Side-chain replacements in a nanobody directed at a DUF1795 domain-containing protein

The target is a DUF1795 domain-containing protein from Eubacteriales.

Target sequence: MFRFNRGNLAEQDFHQPNHLQKIVSEEYHLIPFQVYGVSILHPDTWQIYVNPSKSFAFHDGFAKIDRSADKHSPDQASLSLRWAKLKKETTIDEYMQEIQVQYKRKQKKNRKDRFEIVSIEPVDGLPHKAYLMHSSIRANHSVYRSFGKEETILSLQLTTYCDVTKRLVIASIASTPEDFKQKEEMYKKILFSLTCH

Starting nanobody sequence: QVQLVESGGGLVQAGGSLRLSCAASGITFSLYDMAWYRQDPGKQRALVARIDFGGSTDYDDSVKGRFTISRDNAKNTVHLQMNSLKPEDTAVYYCNADFNDPIFDYWGQGTQVTVSS

Predicted structure:
Amino acid sequence: MFRFNRGNLAEQDFHQPNHLQKIVSEEYHLIPFQVYGVSILHPDTWQIYVNPSKSFAFHDGFAKIDRSADKHSPDQASLSLRWAKLKKETTIDEYMQEIQVQYKRKQKKNRKDRFEIVSIEPVDGLPHKAYLMHSSIRANHSVYRSFGKEETILSLQLTTYCDVTKRLVIASIASTPEDFKQKEEMYKKILFSLTCH
Amino acid sequence: QVQLVESGGGLVQAGGSLRLSCAASGITFSLYDMAWYRQDPGKQRALVARIDFGGSTDYDDSVKGRFTISRDNAKNTVHLQMNSLKPEDTAVYYCNADFNDPIFDYWGQGTQVTVSS
């Protein structure tokens, strides 16, 4: 005889089993990384790396979030999260202008390589000013190149300025075109989960 | 054209001080992480000190308490104050500017620091 009205068997409906199964049965279980008022979701199988040579404080920080693997394959996605307090004379528009200038300069100096900004679009409907940038990089000797083959790396970068904390917050996912073809929607969900205060 | 021009190196007695300067042009300086690296013959360049565009600093353990990195965004300069110099501080020192890790970095030509015993 089970408990009527599901004492333990109510525990069979316990813990919102559809909710728990939905979390577990979705291809990706996304969990938050949250620090100093900055938050972003990431797969629970990915690990957080902080570089001891970079800041990790409220006003300036950097984290890399990707799989902990010994592979050096460029087809493994990597999420980068950066935040930095802007001085009053520096703007998000200046940041977006400088990156365009530097891509053009790099491309001029390296005609056999590709350093392309595919698009930069303002993001509507967010509480803070933001840009989404798509870029494509192919280089014959860069860190993005596997031995024995030339690889193209795609990057999807969300850049936002937080009016509350006066910080520029940048989230970027880089991976191969093949990986993006399969997982672009998940990567967009990750990027657009970014909150800055 | 991006230029990073180092100055202030030279010969100094052990226990002495030097101040290295790096003047930057051709970049929006306030958006760049700035650093000083050193290079010994036959070795890769090694980080000595850096200052992020947000102003946070970090130092190699061998120079903590002796060296201070600073930046002046109004003058587009970064400095390395080197106090209590030791013979093992002898090296070529390079200014580095880094933007949007890891794609865009620039290097100066280097300045020699020689510390005599």

All structures and binding outcomes described here are computed predictions rather than measurements.

The first design carries p.Thr28Asn (numbering is sequential along each chain). In the starting nanobody, the initial baseline, Thr28 rests against target Glu98 and hydrogen-bonds to it. It seems from the prediction that the variant binds less strongly than the baseline. No reliable binding geometry emerges, but asparagine may fail to reproduce the threonine hydroxyl's bond.

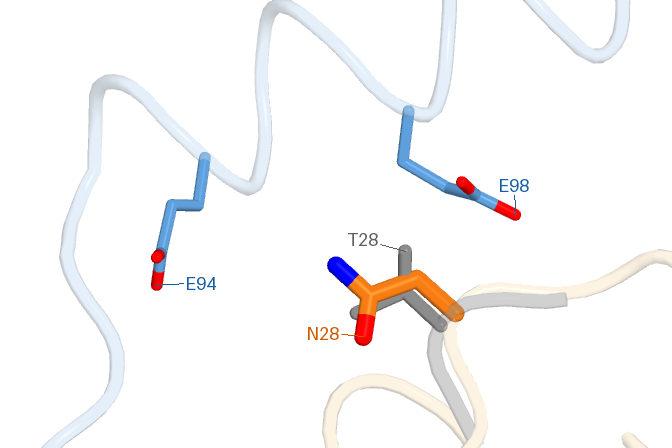
The p.Thr28Asn site, with the old side chain in gray, the new one in orange, and target Glu94 and Glu98 in blue. Only one of the repeated predictions is pictured each time, with dashes for its possible hydrogen bonds; a bond that most other predictions lack is treated as absent in the text.

The replacement p.Asp33Glu lengthens a side chain that forms a salt bridge with target Arg82. Following this change, the binder is predicted to bind more weakly, and its placement is uncertain. Since the charge is conserved, the bridge probably depends on aspartate's shorter reach.

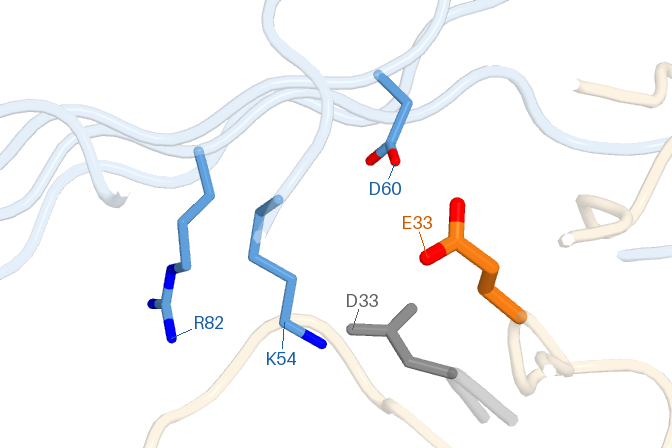
The p.Asp33Glu site with target Lys54, Asp60 and Arg82.

In p.Ile27Leu+p.Ser30Gly+p.Phe104Trp, the old isoleucine and serine only graze the target, whereas the phenylalanine lies against its helical residues Gln102, Tyr103 and Lys106. As modelled, the combination is a large loss for binding. No dependable complex results. Tryptophan may be too bulky here, although its effect cannot be separated from the others.

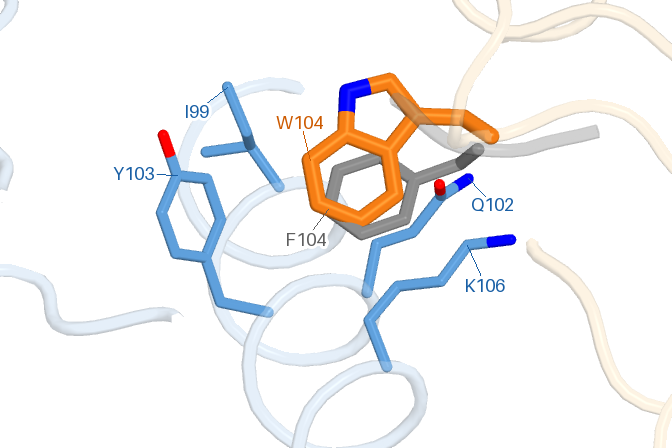
The p.Phe104Trp site with target Ile99, Gln102, Tyr103 and Lys106.

The design p.Gly26Leu+p.Ile27Thr+p.Arg50Pro alters two peripheral residues and an arginine that contacts target Lys54 and hydrogen-bonds to the backbone of target Ser53. Within the binder, these changes sharply decrease predicted affinity. The new contacts are unresolved, but proline cannot donate that bond and may distort its own strand.

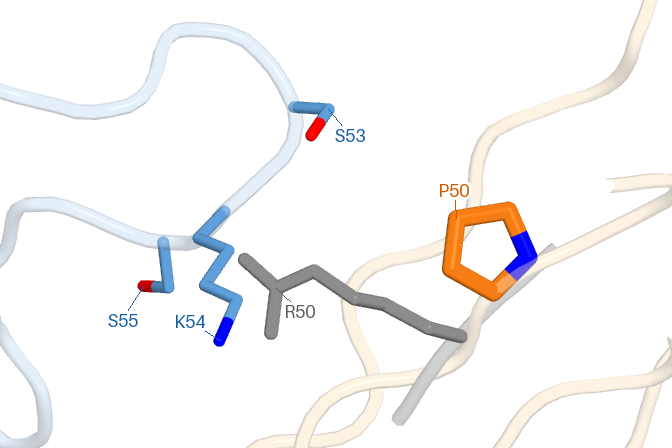
The p.Arg50Pro site with target Ser53, Lys54 and Ser55.

With p.Ile27Arg+p.Arg50Thr+p.Asp101Glu, the same isoleucine and arginine change alongside an aspartate lacking a stable target partner. There is reason to expect that this makes binding much weaker. The binder cannot be placed with confidence. Losing the reach of Arg50 is a possible cause, though both designs that remove it also replace Ile27.

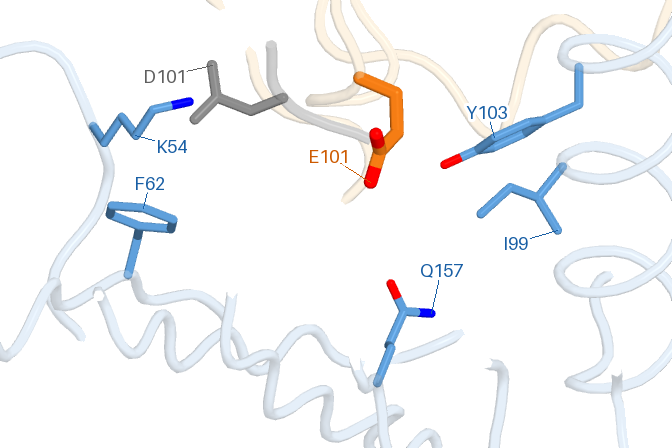
The p.Asp101Glu site, overlaid on the baseline pose, with target Lys54, Phe62, Ile99, Tyr103 and Gln157.

Next comes p.Leu31Phe+p.Tyr32His+p.Ser56Thr. Binder Leu31 sits among target Thr90, Tyr95 and Glu98, binder Tyr32 hydrogen-bonds to that glutamate, and the serine skims target His59. Taken as a whole, the modelled variant may well bind far less tightly than the baseline. Its geometry is unclear, but phenylalanine could crowd the leucine's site, and histidine could fall short of the glutamate.

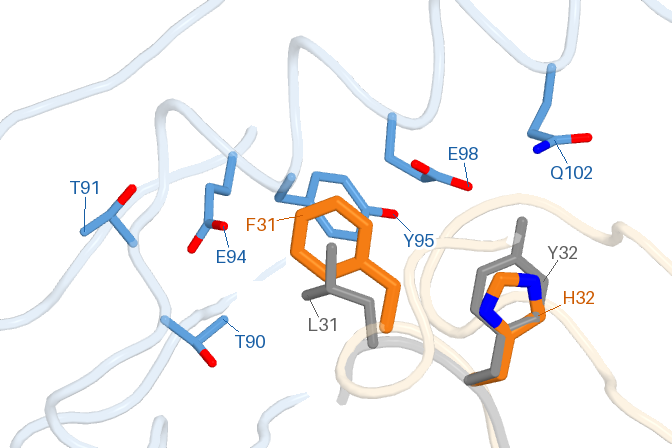
The p.Leu31Phe+p.Tyr32His sites, overlaid on the baseline pose, with target Thr90, Tyr95 and Glu98.

The replacement p.Asp98Glu affects a residue in CDR3, the binder's third hypervariable loop, with no persistent target contact. It seems from the prediction that this variant binds far more strongly, and it becomes the baseline. The new glutamate only brushes target Lys54, while binder Asn100 gains a hydrogen bond to target Gln157 and binder Pro102 leaves target Tyr144. The longer acid may approach the lysine's positive charge and resettle the loop, but these contacts hardly explain so large an effect.

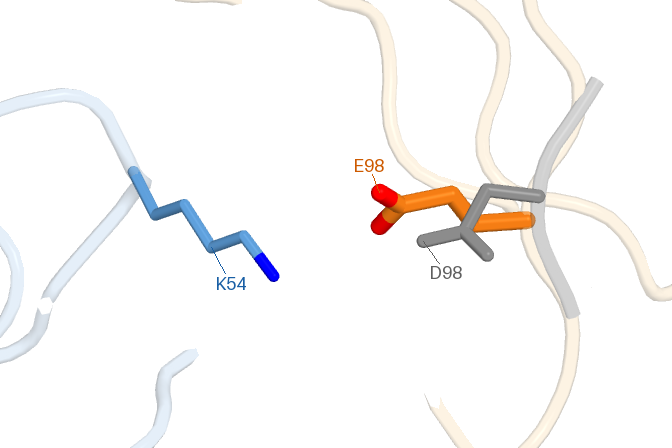
The p.Asp98Glu site with target Lys54.

In p.Tyr106His, the outgoing tyrosine both leans on target Gln102 and hydrogen-bonds to it. Following the replacement, the binder is expected to bind more weakly. Histidine keeps the bond but loses the packing, suggesting that its smaller ring fits this surface less well.

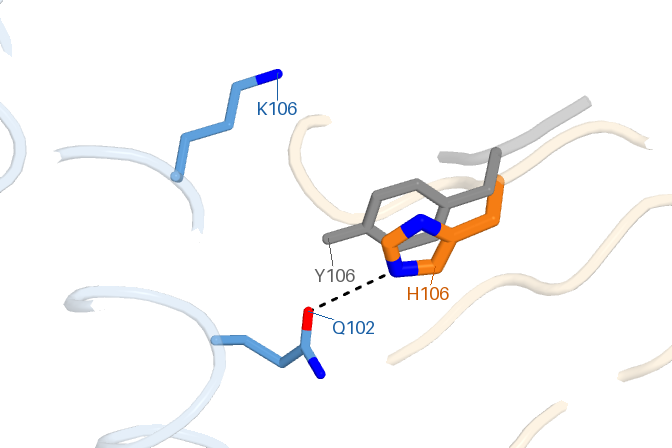
The p.Tyr106His site with target Gln102 and Lys106.

The design p.Ile27Arg+p.Glu98Lys+p.Asp105Gly changes lightly engaged residues: the isoleucine grazes target Glu98 and Gln102, the binder's glutamate brushes target Lys54, and the aspartate has no regular partner. These changes greatly decrease computed affinity. No trustworthy arrangement is found. Repulsion between the new lysine and target Lys54 is plausible, as is a loop loosened by glycine.

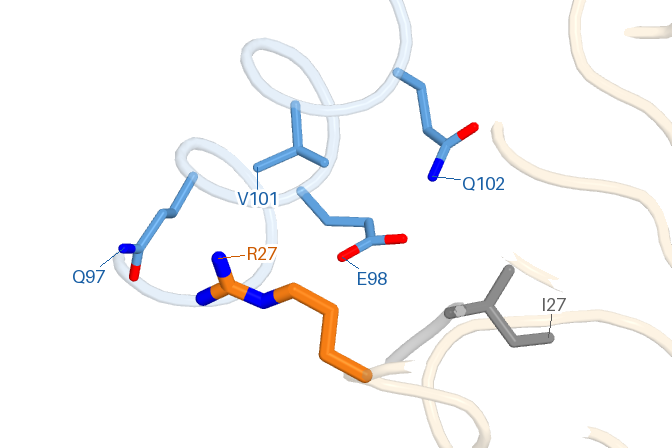
The p.Ile27Arg site, overlaid on the baseline pose, with target Gln97, Glu98, Val101 and Gln102.

In p.Gly26Asp+p.Phe99Asn+p.Asn100Ile, the original glycine's backbone bonds to target Arg105, the phenylalanine covers target Tyr95, Glu98, Ile99 and Gln102, and the asparagine hydrogen-bonds to target Tyr95 and Gln157. There is reason to expect much weaker binding from this combination. The binder shifts, its Asp26 forming a salt bridge with target Arg105 and its Ile100 reaching a patch that includes target Trp83, Leu168 and Ile170. Of the phenylalanine's partners, however, Asn99 retains only Tyr95, which binder Leu31 no longer touches. The new contacts apparently cannot compensate for a poorer grip on the helix.

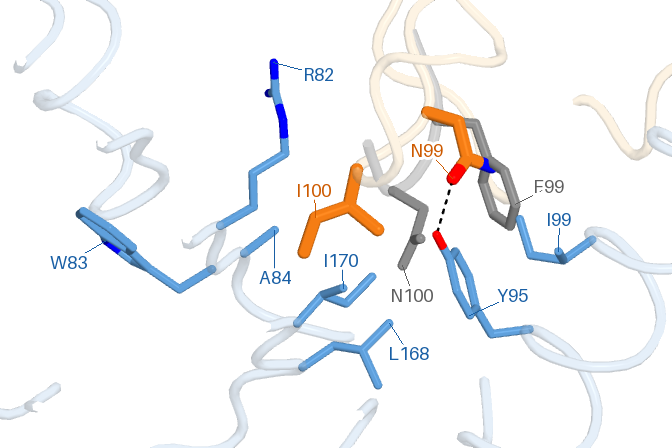
The p.Phe99Asn+p.Asn100Ile sites, with the old binder overlaid on the new pose, beside target Arg82, Trp83, Tyr95, Leu168 and Ile170.

The design p.Thr28Asn+p.Phe104Ile+p.Asp105Arg replaces the threonine bonded to target Glu98, the phenylalanine against target Gln102, Tyr103 and Lys106, and an unengaged aspartate. As modelled, this is a gain for binding, and all three replacements enter the baseline. Binder Ile104 fits against target Ile99, Gln102 and Tyr103, the backbone of binder Arg105 bonds to target Lys106, and binder Asp101 now bonds to target Tyr103. Asn28 keeps a backbone bond to the glutamate but lacks the side-chain bond. Since it was unfavorable alone, the benefit probably arises in CDR3, although neither replacement there is isolated.

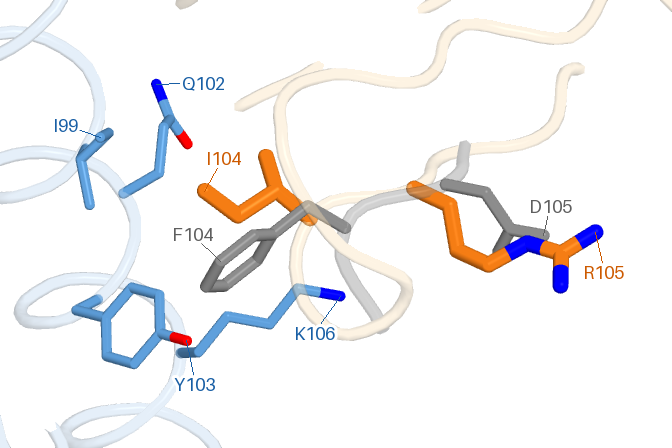
The p.Phe104Ile+p.Asp105Arg sites with target Ile99, Gln102, Tyr103 and Lys106.

With p.Asp33Glu+p.Asp52Glu+p.Phe99Pro, the residues replaced are the salt-bridge partner of target Arg82, an acid beside target Asp60, and the ring over target Tyr95, Glu98 and Ile99. Taken as a whole, the modelled variant may well bind far less tightly than the baseline. Glu33 loses the bridge, Glu52 still faces a like charge, and Pro99 covers less of the helix despite a backbone bond to target Tyr95. The lost bridge and ring probably both contribute.

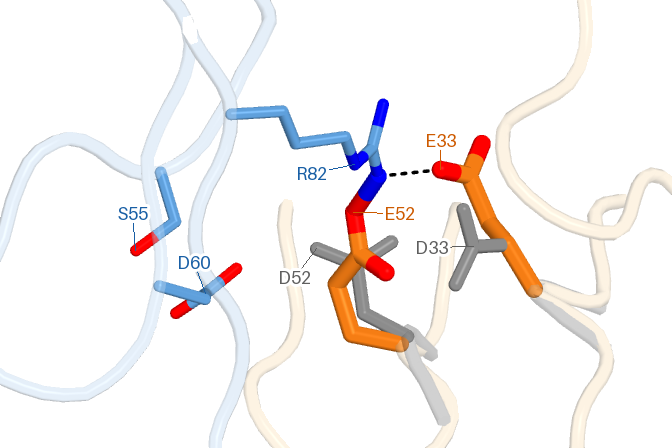
The p.Asp33Glu+p.Asp52Glu sites with target Ser55, Asp60 and Arg82.

The design p.Asp52Thr+p.Asp101Leu+p.Pro102Gly replaces the acid beside target Asp60, the acid bonded to target Tyr103, and a proline without lasting contacts. It seems from the prediction that the variant binds more strongly, and it becomes the baseline. Thr52 touches target Asp60 without a like charge, Leu101 nestles against target Phe62, Arg82 and Ile170, and Gly102 skims target Val143. Relieved repulsion and added hydrophobic contact may together outweigh changes at binder Arg50, which loses its bond to target Ser53 and approaches positive target residues.

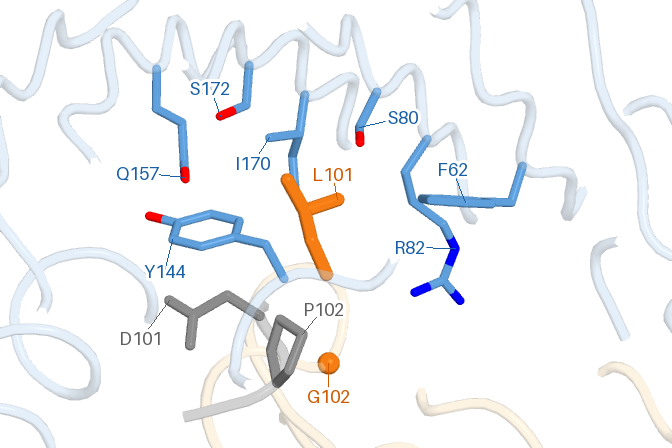
The p.Asp101Leu+p.Pro102Gly sites with target Phe62, Arg82, Tyr144 and Ile170.

In p.Tyr32Asn+p.Phe53Glu+p.Phe99Asn, the outgoing rings respectively bond to target Glu98, cover target Ala84 and Leu86, and lie on the target helix around Tyr95. Following these replacements, the binder is predicted to bind much more weakly. No credible complex is obtained, but polar side chains are probably poor substitutes on the nonpolar surfaces involved.

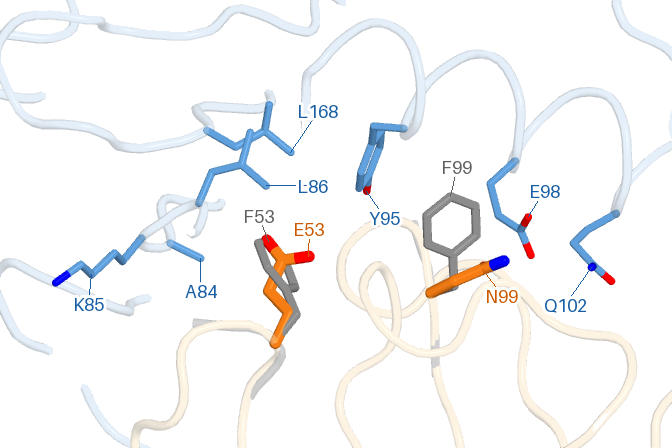
The p.Phe53Glu+p.Phe99Asn sites, overlaid on the baseline pose, with target Ala84, Leu86, Tyr95 and Glu98.

The replacement p.Asp58Asn neutralizes a residue that contacts target Lys54, bonds to the backbone of target Ser55 and lies near target Asp60. As modelled, it makes essentially no difference to binding and is not retained. Asparagine keeps that bond and adds one to the serine's side chain, while binder Thr52 bonds to target Asp60. Lost packing against the serine may offset these gains.

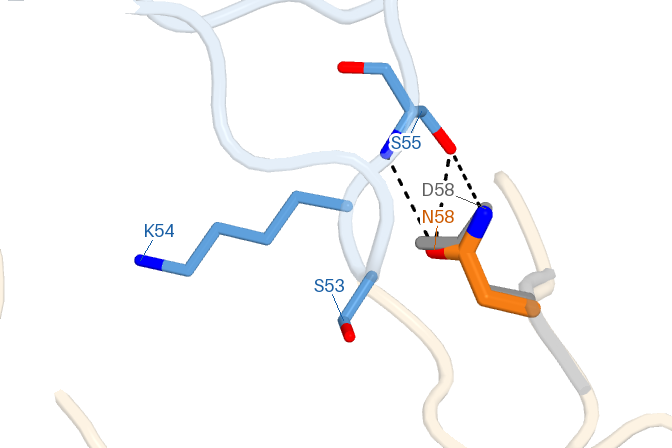
The p.Asp58Asn site with target Ser53, Lys54 and Ser55.

In p.Tyr106Gln, the tyrosine being replaced bonds to target Gln102 and rests against it and target Lys106. This change does not appreciably alter predicted affinity, and the baseline stands. Glutamine makes no stable contact, and binder Arg105 loses its backbone bond to target Lys106. The contacts do not explain why this is tolerated when histidine, on an earlier baseline, was not.

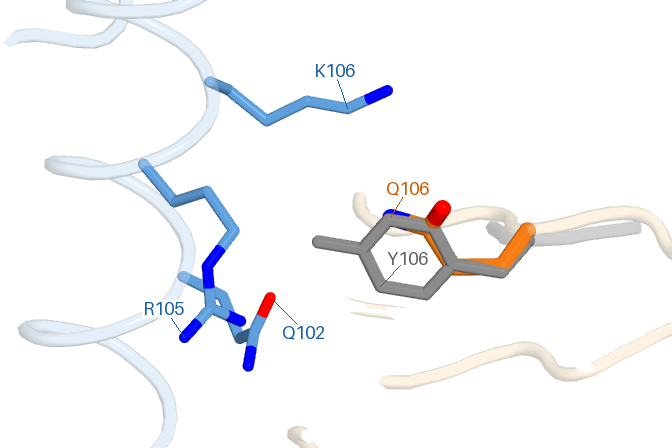
The p.Tyr106Gln site with target Gln102, Arg105 and Lys106.

The best design overall carries p.Thr28Asn+p.Asp52Thr+p.Asp98Glu+p.Asp101Leu+p.Pro102Gly+p.Phe104Ile+p.Asp105Arg. Its interface is modelled with confidence, and it is predicted to bind far more strongly than the starting nanobody.

Final sequence: QVQLVESGGGLVQAGGSLRLSCAASGINFSLYDMAWYRQDPGKQRALVARITFGGSTDYDDSVKGRFTISRDNAKNTVHLQMNSLKPEDTAVYYCNAEFNLGIIRYWGQGTQVTVSS

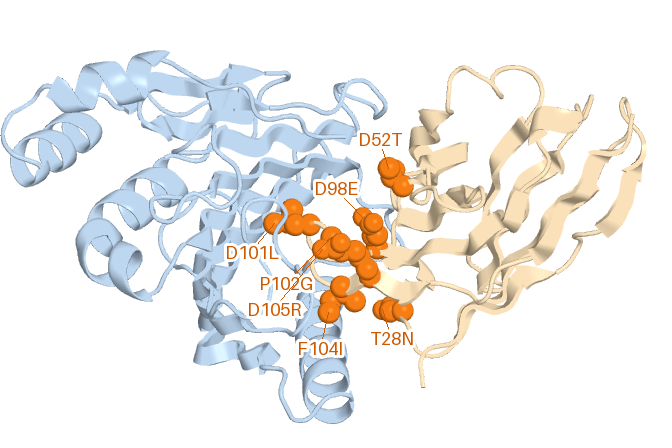
The final complex, with the target in pale blue, the binder in pale orange, and side chains that differ from the start as orange spheres.

The predictions favor a binder that covers the target helix from Tyr95 to Lys106 with hydrophobic side chains, here Leu31, Phe99, Ile103 and Ile104, supported by hydrogen bonds from binder Tyr32 and Asn100. On the target's strands, they favor an aromatic residue at binder position 53 against Ala84 and Leu86, leucine at 101 against Phe62 and Ile170, and the short aspartate at 33 paired with Arg82. Glutamate at binder position 98 gives the clearest single gain despite little direct contact, and a small neutral residue at 52 appears to suit target Asp60. Binder positions 58 and 106 tolerate asparagine and glutamine, respectively.

The predictions disfavor lengthening binder Asp33 and, at least on earlier baselines, histidine at 106 or asparagine alone at 28. They also argue against removing the binder's Arg50 or its aromatic residues at 32, 53 and 99, enlarging its residues 31 or 104, and reversing its charge at 98, although these cautions rest on combined replacements.